Substitutions in a nanobody designed against a rotifer PDZ domain-containing protein

The target was a PDZ domain-containing protein from the rotifer Rotaria socialis, and the sequence used may represent only one domain of it. The modelled site spanned several strands, together with nearby loops and a helical segment.

Target sequence: MSTYTMLHVTIQRDSNSVPWGFRMAGGRDHGGPLQIQTVNPNSLSERCGMRTNDYILRIGQISAEFLQHQEAHELIKRQSNVLDLILQRGAVPTTADYNSRANFPTHQPAQHRPPAHVVPQSQYQPPPQHHSSQVFI

The binder was a nanobody (VHH) of 118 residues, with this starting sequence: QVKLEESGGGLVQAGGSLRLSCAASGSTSSINIMGWFRQAPGKEREFVADIIVEDGKTYYADSVKGRFTIYRDNYKNTVYLQMNSLKPEDTAVYYCNAIGPWYGGSYWGQGTQVTVSS

Computed backbone of the complex, before any changes:
């Protein structure tokens, strides 16, 4: 009984000038998980099965669970002709659970975290306009 | 918590075969993807293959496609990597990896050495 689906998506392109075709939001520095915000119609990403609201768990070999937004962007930018992703569709940690875990390695028991994580749990804010308004190549 | 134990590594001549096994124990119901990475001395760890538990779909790195086959025994929570037509460049420590959802974690085995001599 699972309220989510996990997907392995491999997007191939002929050159670095071809955009992947999606925009993402979130990241540790934004208080929430990395999430696909838009998928461009008829893009490589759409044809490979990516959907709006998918959560990004792995980029290549790197766990994306607690990456900062810019870290994820740079990691995707470094990919050449193949972008390999693990996505989760559905069920995602609450903002409070996310912030509680963001200061610990993903495979270790939870540990005490800084008091700054008492910020409001209910806010998973919209992506920053200057980063979330476009597909980065 | 999940524990992963790899086995089946060893020394083999080029052109030979090995089968790696990774047995998962503990809270295994949270595991959604099982797979293999490898790391040769002085190199970054690289993806080899994985399998989606729910539907059995598999994915392979281009360097091993056609030579390696990943499969899973649903009954035993064990994933296997059949490695055929081995090359010296396949020499590495092979690590089992299991990934759950956001709360399910990411787990690594201790690794098993594969050495392919020419």
């Amino acid at each position: 009984m699972s309220t989510y689906t996990m997907l392995h998506v491999t997007i191939q392109r002929d050159s670095n000038s071809v955009p992947w075709g999606f925009r993402m939001a979130g990241g540790r520095d934004h208080g929430g998980p990395l999430q696909i915000q838009t998928v461009n119609p008829n893009s490589l990403s759409e044809r490979c099965g990516m959907r709006t609201n998918d959560y990004i768990l792995r980029i290549g070999q790197i766990s994306a669970e607690f990456l900062q937004h810019q870290e994820a962007h740079e990691l995707i930018k470094r990919q050449s002709n193949v972008l390999d992703l693990i996505l989760q569709r559905g069920a995602v940690p609450t903002t409070a659970d996310y912030n509680s875990r963001a200061n610990f390695p993903t495979h270790q028991p939870a540990q005490h975290r800084p008091p700054a994580h008492v910020v409001p749990q209910s806010q998973y804010q919209p992506p920053p306009q200057h980063h979330s308004s476009q597909v980065f190549i | 918590q999940v524990k992963l134990e790899e086995s089946g590594g060893g020394l083999v001549q080029a052109g030979g075969s090995l089968r790696l096994s990774c047995a998962a124990s503990g809270s295994t119901s949270s595991i959604n993807i099982m797979g293999w990475f490898r790391q040769a001395p002085g190199k970054e760890r690289e993806f080899v293959a994985d399998i989606i538990v729910e539907d059995g779909k598999t994915y392979y790195a281009d360097s091993v496609k056609g030579r390696f086959t990943i499969y899973r025994d649903n009954y035993k929570n064990t994933v296997y990597l059949q490695m055929n037509s081995l090359k010296p460049e396949d020499t590495a420590v092979y690590y089992c990896n299991a990934i759950g959802p956001w709360y399910g974690g990411s787990y690594w085995g201790q690794g098993t050495q594969v050495t392919v001599s020419s």

All structures and effects on binding described here were inferred by computation, and none was measured. Residues are numbered sequentially along each chain, not by an antibody numbering scheme.

In the starting model, the binder's CDR1 lay near the target's N-terminus, with Asn32 against target Tyr4 and Met6, and Ile33 against target Met6 and Ile86. Binder Phe47, Asp50 and Tyr59 gathered around target His8, while binder Phe37, Asp50 and Ile99 met target Arg58. In CDR3, Pro101 rested on target Tyr4, Trp102 lay among target residues including Pro33, Leu57, Pro93 and Tyr98, and Tyr103 reached target Pro93, Asp97 and Arg101. In each round, a script made a substitution in the baseline, meaning the best design up to that point, and the variant was ranked against it.

Round 1. G100F, in CDR3, ranked worse than the starting design and was dropped. Binder Gly100 had only grazed target Met6 and Leu57, and with phenylalanine there the complex could not be modelled reliably. Glycine takes little room and permits backbone angles that other residues disfavor, so the loop may have depended on either property.

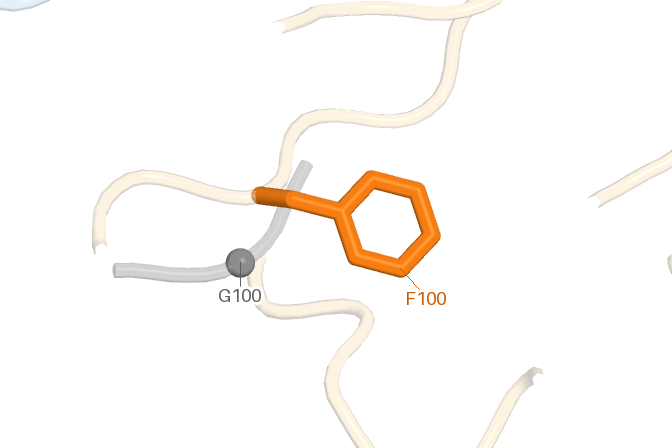
The G100F substitution, with no target residue near enough to be drawn; close-ups show the old side chain in gray, the new one in orange and any target residues in blue. Dashes in these pictures mark polar contacts in a single prediction; only those that persist from model to model count as bonds in the text.

Round 2. At the next CDR3 position, P101F was expected to reduce affinity and was not kept. Binder Pro101 had rested against Tyr4, in a target loop, whereas the variant had no dependable placement on the target. Proline restricts the backbone while offering a compact nonpolar surface, and a large aromatic side chain probably could not fill both roles.

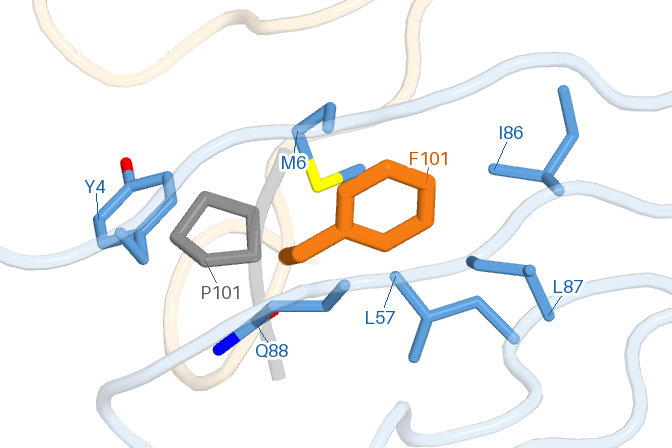
P101F overlaid on the earlier design's pose, with target Tyr4, Met6, Leu57, Ile86, Leu87 and Gln88.

Round 3. The CDR2 substitution V53A ranked worse, leaving the baseline unchanged. Binder Val53 had made no lasting contact with the target, yet shortening it left the binding mode uncertain. The contacts did not explain this result, although the valine may have supported the binder's own structure.

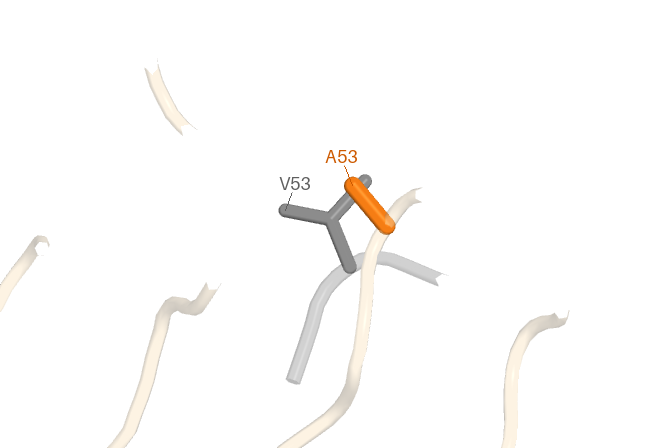
V53A in close-up, with no target residue within drawing range.

Round 4. Leucine was placed in CDR3 by P101L, which was expected to reduce affinity and was discarded. The proline's contact with target Tyr4 gave way to a model too uncertain to interpret. Since both an aliphatic and an aromatic replacement had fared poorly, hydrophobicity alone seemed insufficient here, and the shape or rigidity of the proline ring was the likelier requirement.

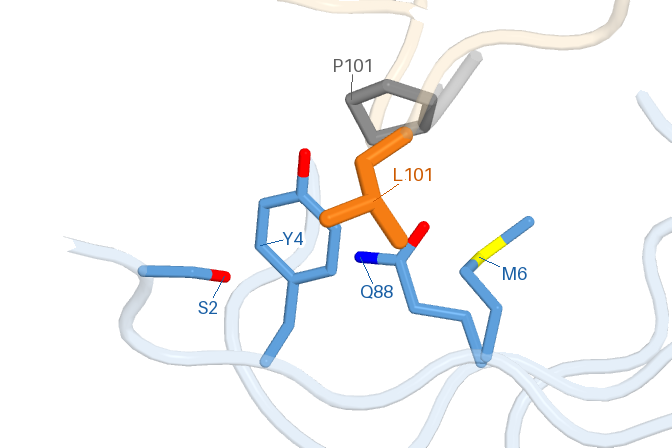
P101L overlaid on the earlier design's pose, with target Ser2, Tyr4, Met6 and Gln88.

Round 5. Y103F, which removed a hydroxyl group from CDR3, ranked better and became the baseline. Binder Phe103 kept the tyrosine's contacts with target Pro93, Asp97 and Arg101, added one with target Phe66, and hydrogen-bonded through its backbone to target Glu65. The binder also shifted, so that its framework Arg45 formed a hydrogen bond to target Gln61, and its Arg45 and Trp108 both touched target Pro114. The less polar ring may have settled more readily against the proline and phenylalanine, though the gain could also have come from the wider repositioning.

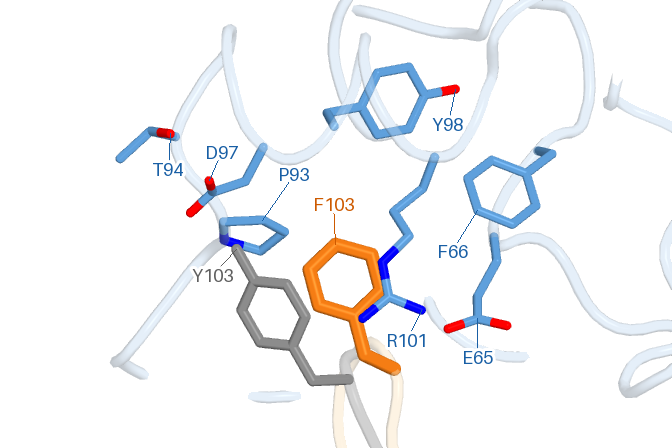
Y103F among target Glu65, Phe66, Pro93, Thr94, Asp97, Tyr98 and Arg101.

Round 6. On the Y103F baseline, the CDR3 substitution S106R was expected to reduce affinity greatly and was rejected. Binder Ser106 had no consistent partner on the target, and the arginine variant yielded no trustworthy arrangement of the two chains. A long, positively charged side chain may have been poorly tolerated at a site containing target Arg58, but there were no contacts to confirm this.

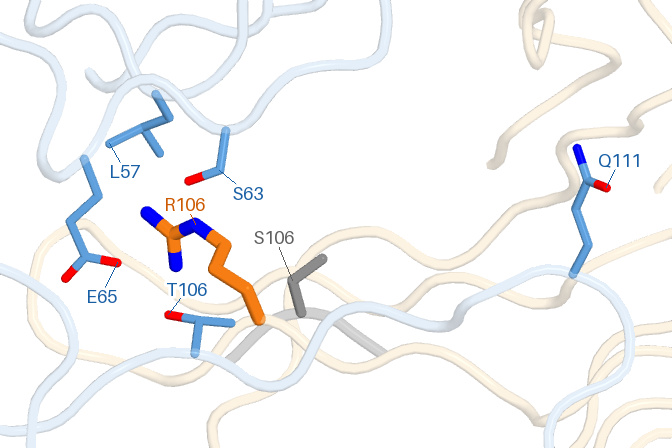
S106R with target Leu57, Ser63, Glu65, Thr106 and Gln111.

Round 7. With Y59Q in CDR2, the design ranked far worse, so the tyrosine stayed. Binder Tyr59 had lain against His8 on a target strand. Gln59 still touched that histidine and added hydrogen bonds to its backbone and to target Thr10, but the binder moved, and its Arg45 and Trp108 lost contact with target Pro114. Polar groups must give up water to pair at an interface, and the new bonds apparently did not make up for the lost aromatic surface and altered fit.

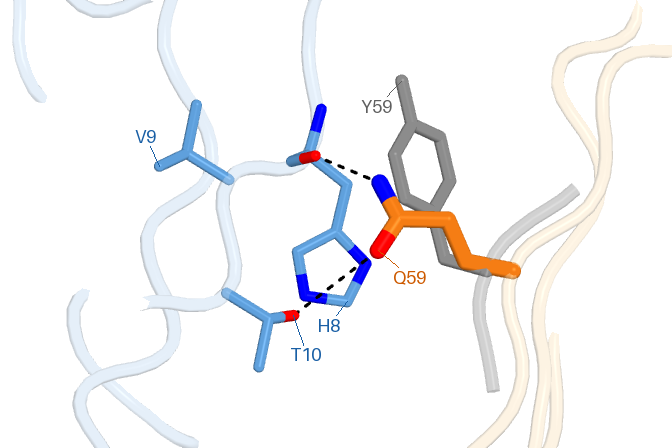
Y59Q beside target His8, Val9 and Thr10.

Round 8. S106D introduced a negative charge into CDR3 and was expected to enhance affinity; it joined Y103F in the baseline. Where the serine had lacked a steady partner, binder Asp106 formed a salt bridge with Arg58 on a target strand. The binder shifted, and its Arg45 parted from target Pro114. Taken with the arginine result in round 6, this suggested that position 106 benefited from a charge complementary to target Arg58.

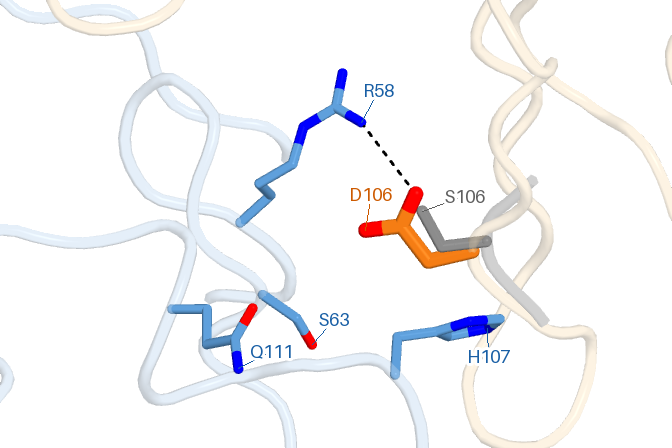
S106D with target Arg58, Ser63, His107 and Gln111.

Round 9. D106G, at the same position, ranked far worse than the new baseline, and the aspartate was retained. The salt bridge to target Arg58 disappeared, and binder Gly106 made no persistent contact in its place. This supported a role for the charge pair, although added loop flexibility may also have contributed.

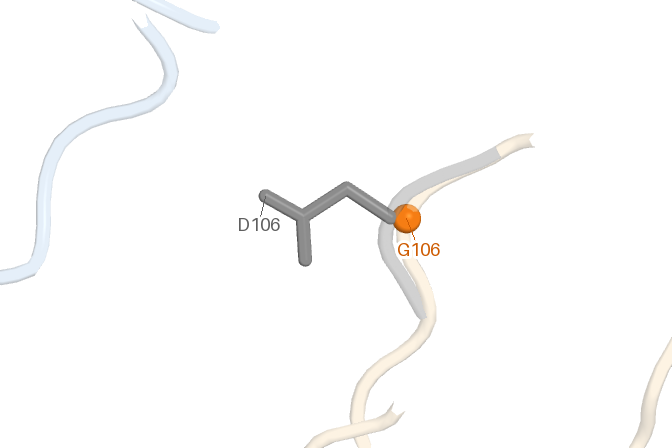
D106G with the old binder superimposed on the new pose and no target residue close enough to be drawn.

Round 10. The CDR2 substitution D50T was expected to reduce affinity sharply and was set aside. Binder Asp50 and Thr50 both touched and hydrogen-bonded to target His8, so the contacts did not account for the difference. Loss of negative charge was one possibility, since Asp50 had paired with target Arg58 in the starting model, though that salt bridge was absent from the current baseline.

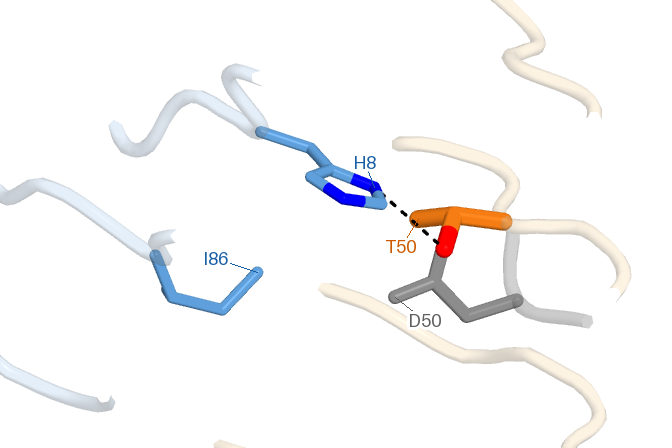
D50T beside target His8 and Ile86.

Round 11. G100M put a flexible, nonpolar side chain into CDR3 and ranked far worse; the baseline stood. Binder Met100 did not maintain even the glycine's faint contact with target Met6 and Leu57, and binder Phe103 came away from target Asp97. As with phenylalanine in round 1, a sizeable side chain here may have disturbed the loop that presented the neighboring aromatic residues.

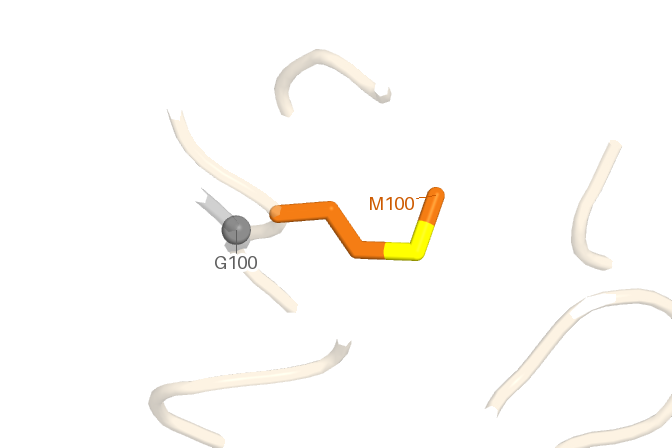
G100M with the old binder superimposed on the new pose and no target residue within drawing range.

Round 12. At the base of CDR3, N97Y was expected to reduce affinity and was not adopted. Binder Asn97 had hydrogen-bonded to target Arg58, whereas Tyr97 simply lay against it. An amide oxygen is a good acceptor for arginine's guanidinium group, and contact with a larger ring appeared to be a poor exchange for that bond.

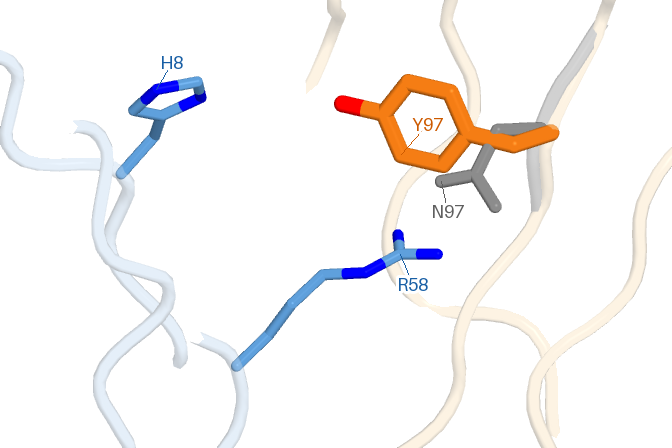
N97Y with target His8 and Arg58, the old binder superimposed on the new pose.

Round 13. F103I, an exchange of a CDR3 ring for a branched aliphatic side chain, ranked far worse, and Phe103 was kept. The phenylalanine had contacted target Pro93, Asp97 and Arg101, with its backbone bonded to target Glu65, but the isoleucine variant could not be placed with confidence. Both tyrosine and phenylalanine had occupied this patch, suggesting that it favored a flat ring, which can lie against proline and arginine side chains.

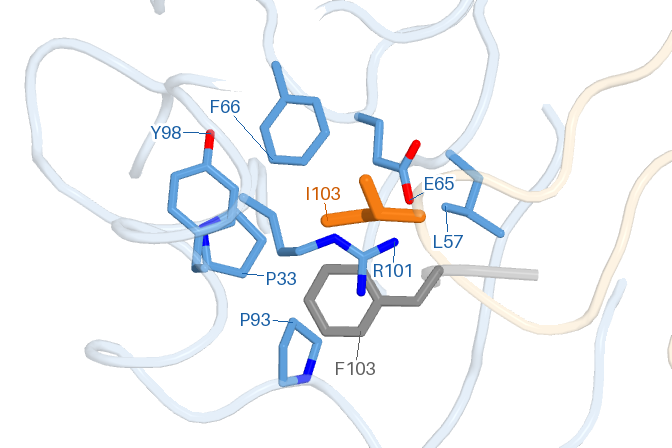
F103I overlaid on the earlier design's pose, with target Pro33, Leu57, Glu65, Phe66, Pro93, Tyr98 and Arg101.

Round 14. The CDR3 substitution W102N ranked about level with the baseline and did not replace it. Binder Trp102 had touched target Pro33, Leu57, Glu65, Gln88, Pro93 and Tyr98. Asn102 preserved the backbone hydrogen bond to target Gln88, added bonds to Gln88 and the backbone of target Val92, and sat against Val92 and Pro93. As the binder shifted, its Phe103 left target Glu65, Pro93 and Asp97 for Pro33, Ile56 and Leu57. The new polar bonds, with the phenylalanine taking over part of the tryptophan's surface, plausibly offset the loss of the indole ring.

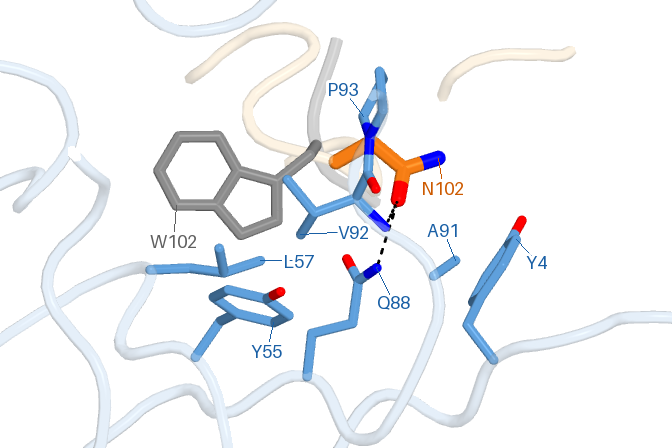
W102N among target Tyr4, Tyr55, Leu57, Gln88, Ala91, Val92 and Pro93.

Round 15. I99L, in CDR3, was expected to leave affinity essentially unchanged, and the isoleucine remained. Binder Ile99 had contacted target Arg58, and Leu99 additionally reached target Leu57 and Ile86, but binder Phe37 lost its contact with Arg58. The gain and loss may have cancelled, leaving the two isomers similarly suited to the position.

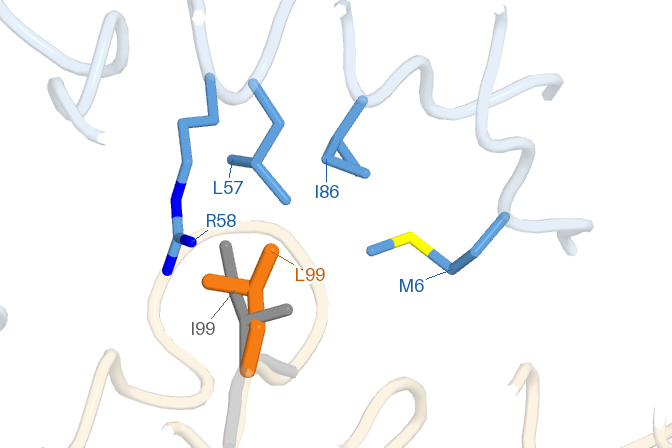
I99L with target Met6, Leu57, Arg58 and Ile86, the old binder superimposed on the new pose.

The best design overall was that of round 8, carrying Y103F and S106D. It ranked far better than the starting nanobody, and its interface was predicted with moderate confidence.

Final sequence: QVKLEESGGGLVQAGGSLRLSCAASGSTSSINIMGWFRQAPGKEREFVADIIVEDGKTYYADSVKGRFTIYRDNYKNTVYLQMNSLKPEDTAVYYCNAIGPWFGGDYWGQGTQVTVSS

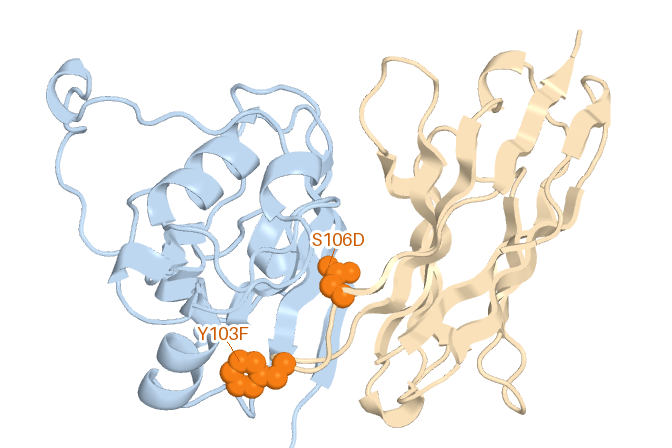
The whole final complex, with the target in pale blue, the binder in pale orange and the side chains changed by Y103F and S106D as orange spheres.

Against this target, the predictions favored a CDR3 that combined aromatic packing with polar recognition of target Arg58. Binder position 103 did best with phenylalanine against target Pro93 and the helix bearing Asp97 and Arg101. Around target Arg58, the preferred binder residues were aspartate at 106, the hydrogen-bonding asparagine at 97, and either isoleucine or leucine at 99. Binder position 102 accepted tryptophan or, with some rearrangement, asparagine, and both kept a backbone bond to target Gln88. At target His8, the models preferred the binder's acidic Asp50 and aromatic Tyr59. Binder Asn32, Ile33, Phe37 and Phe47 also lined the interface, but their requirements went untested.

The predictions disfavored bulky replacements for binder Gly100 or Pro101, shortening of Val53, isoleucine at 103, tyrosine at 97, and arginine or glycine at 106. They also weighed against threonine at 50 and glutamine at 59, where hydrogen bonds were kept or gained but a negative charge or an aromatic ring was given up.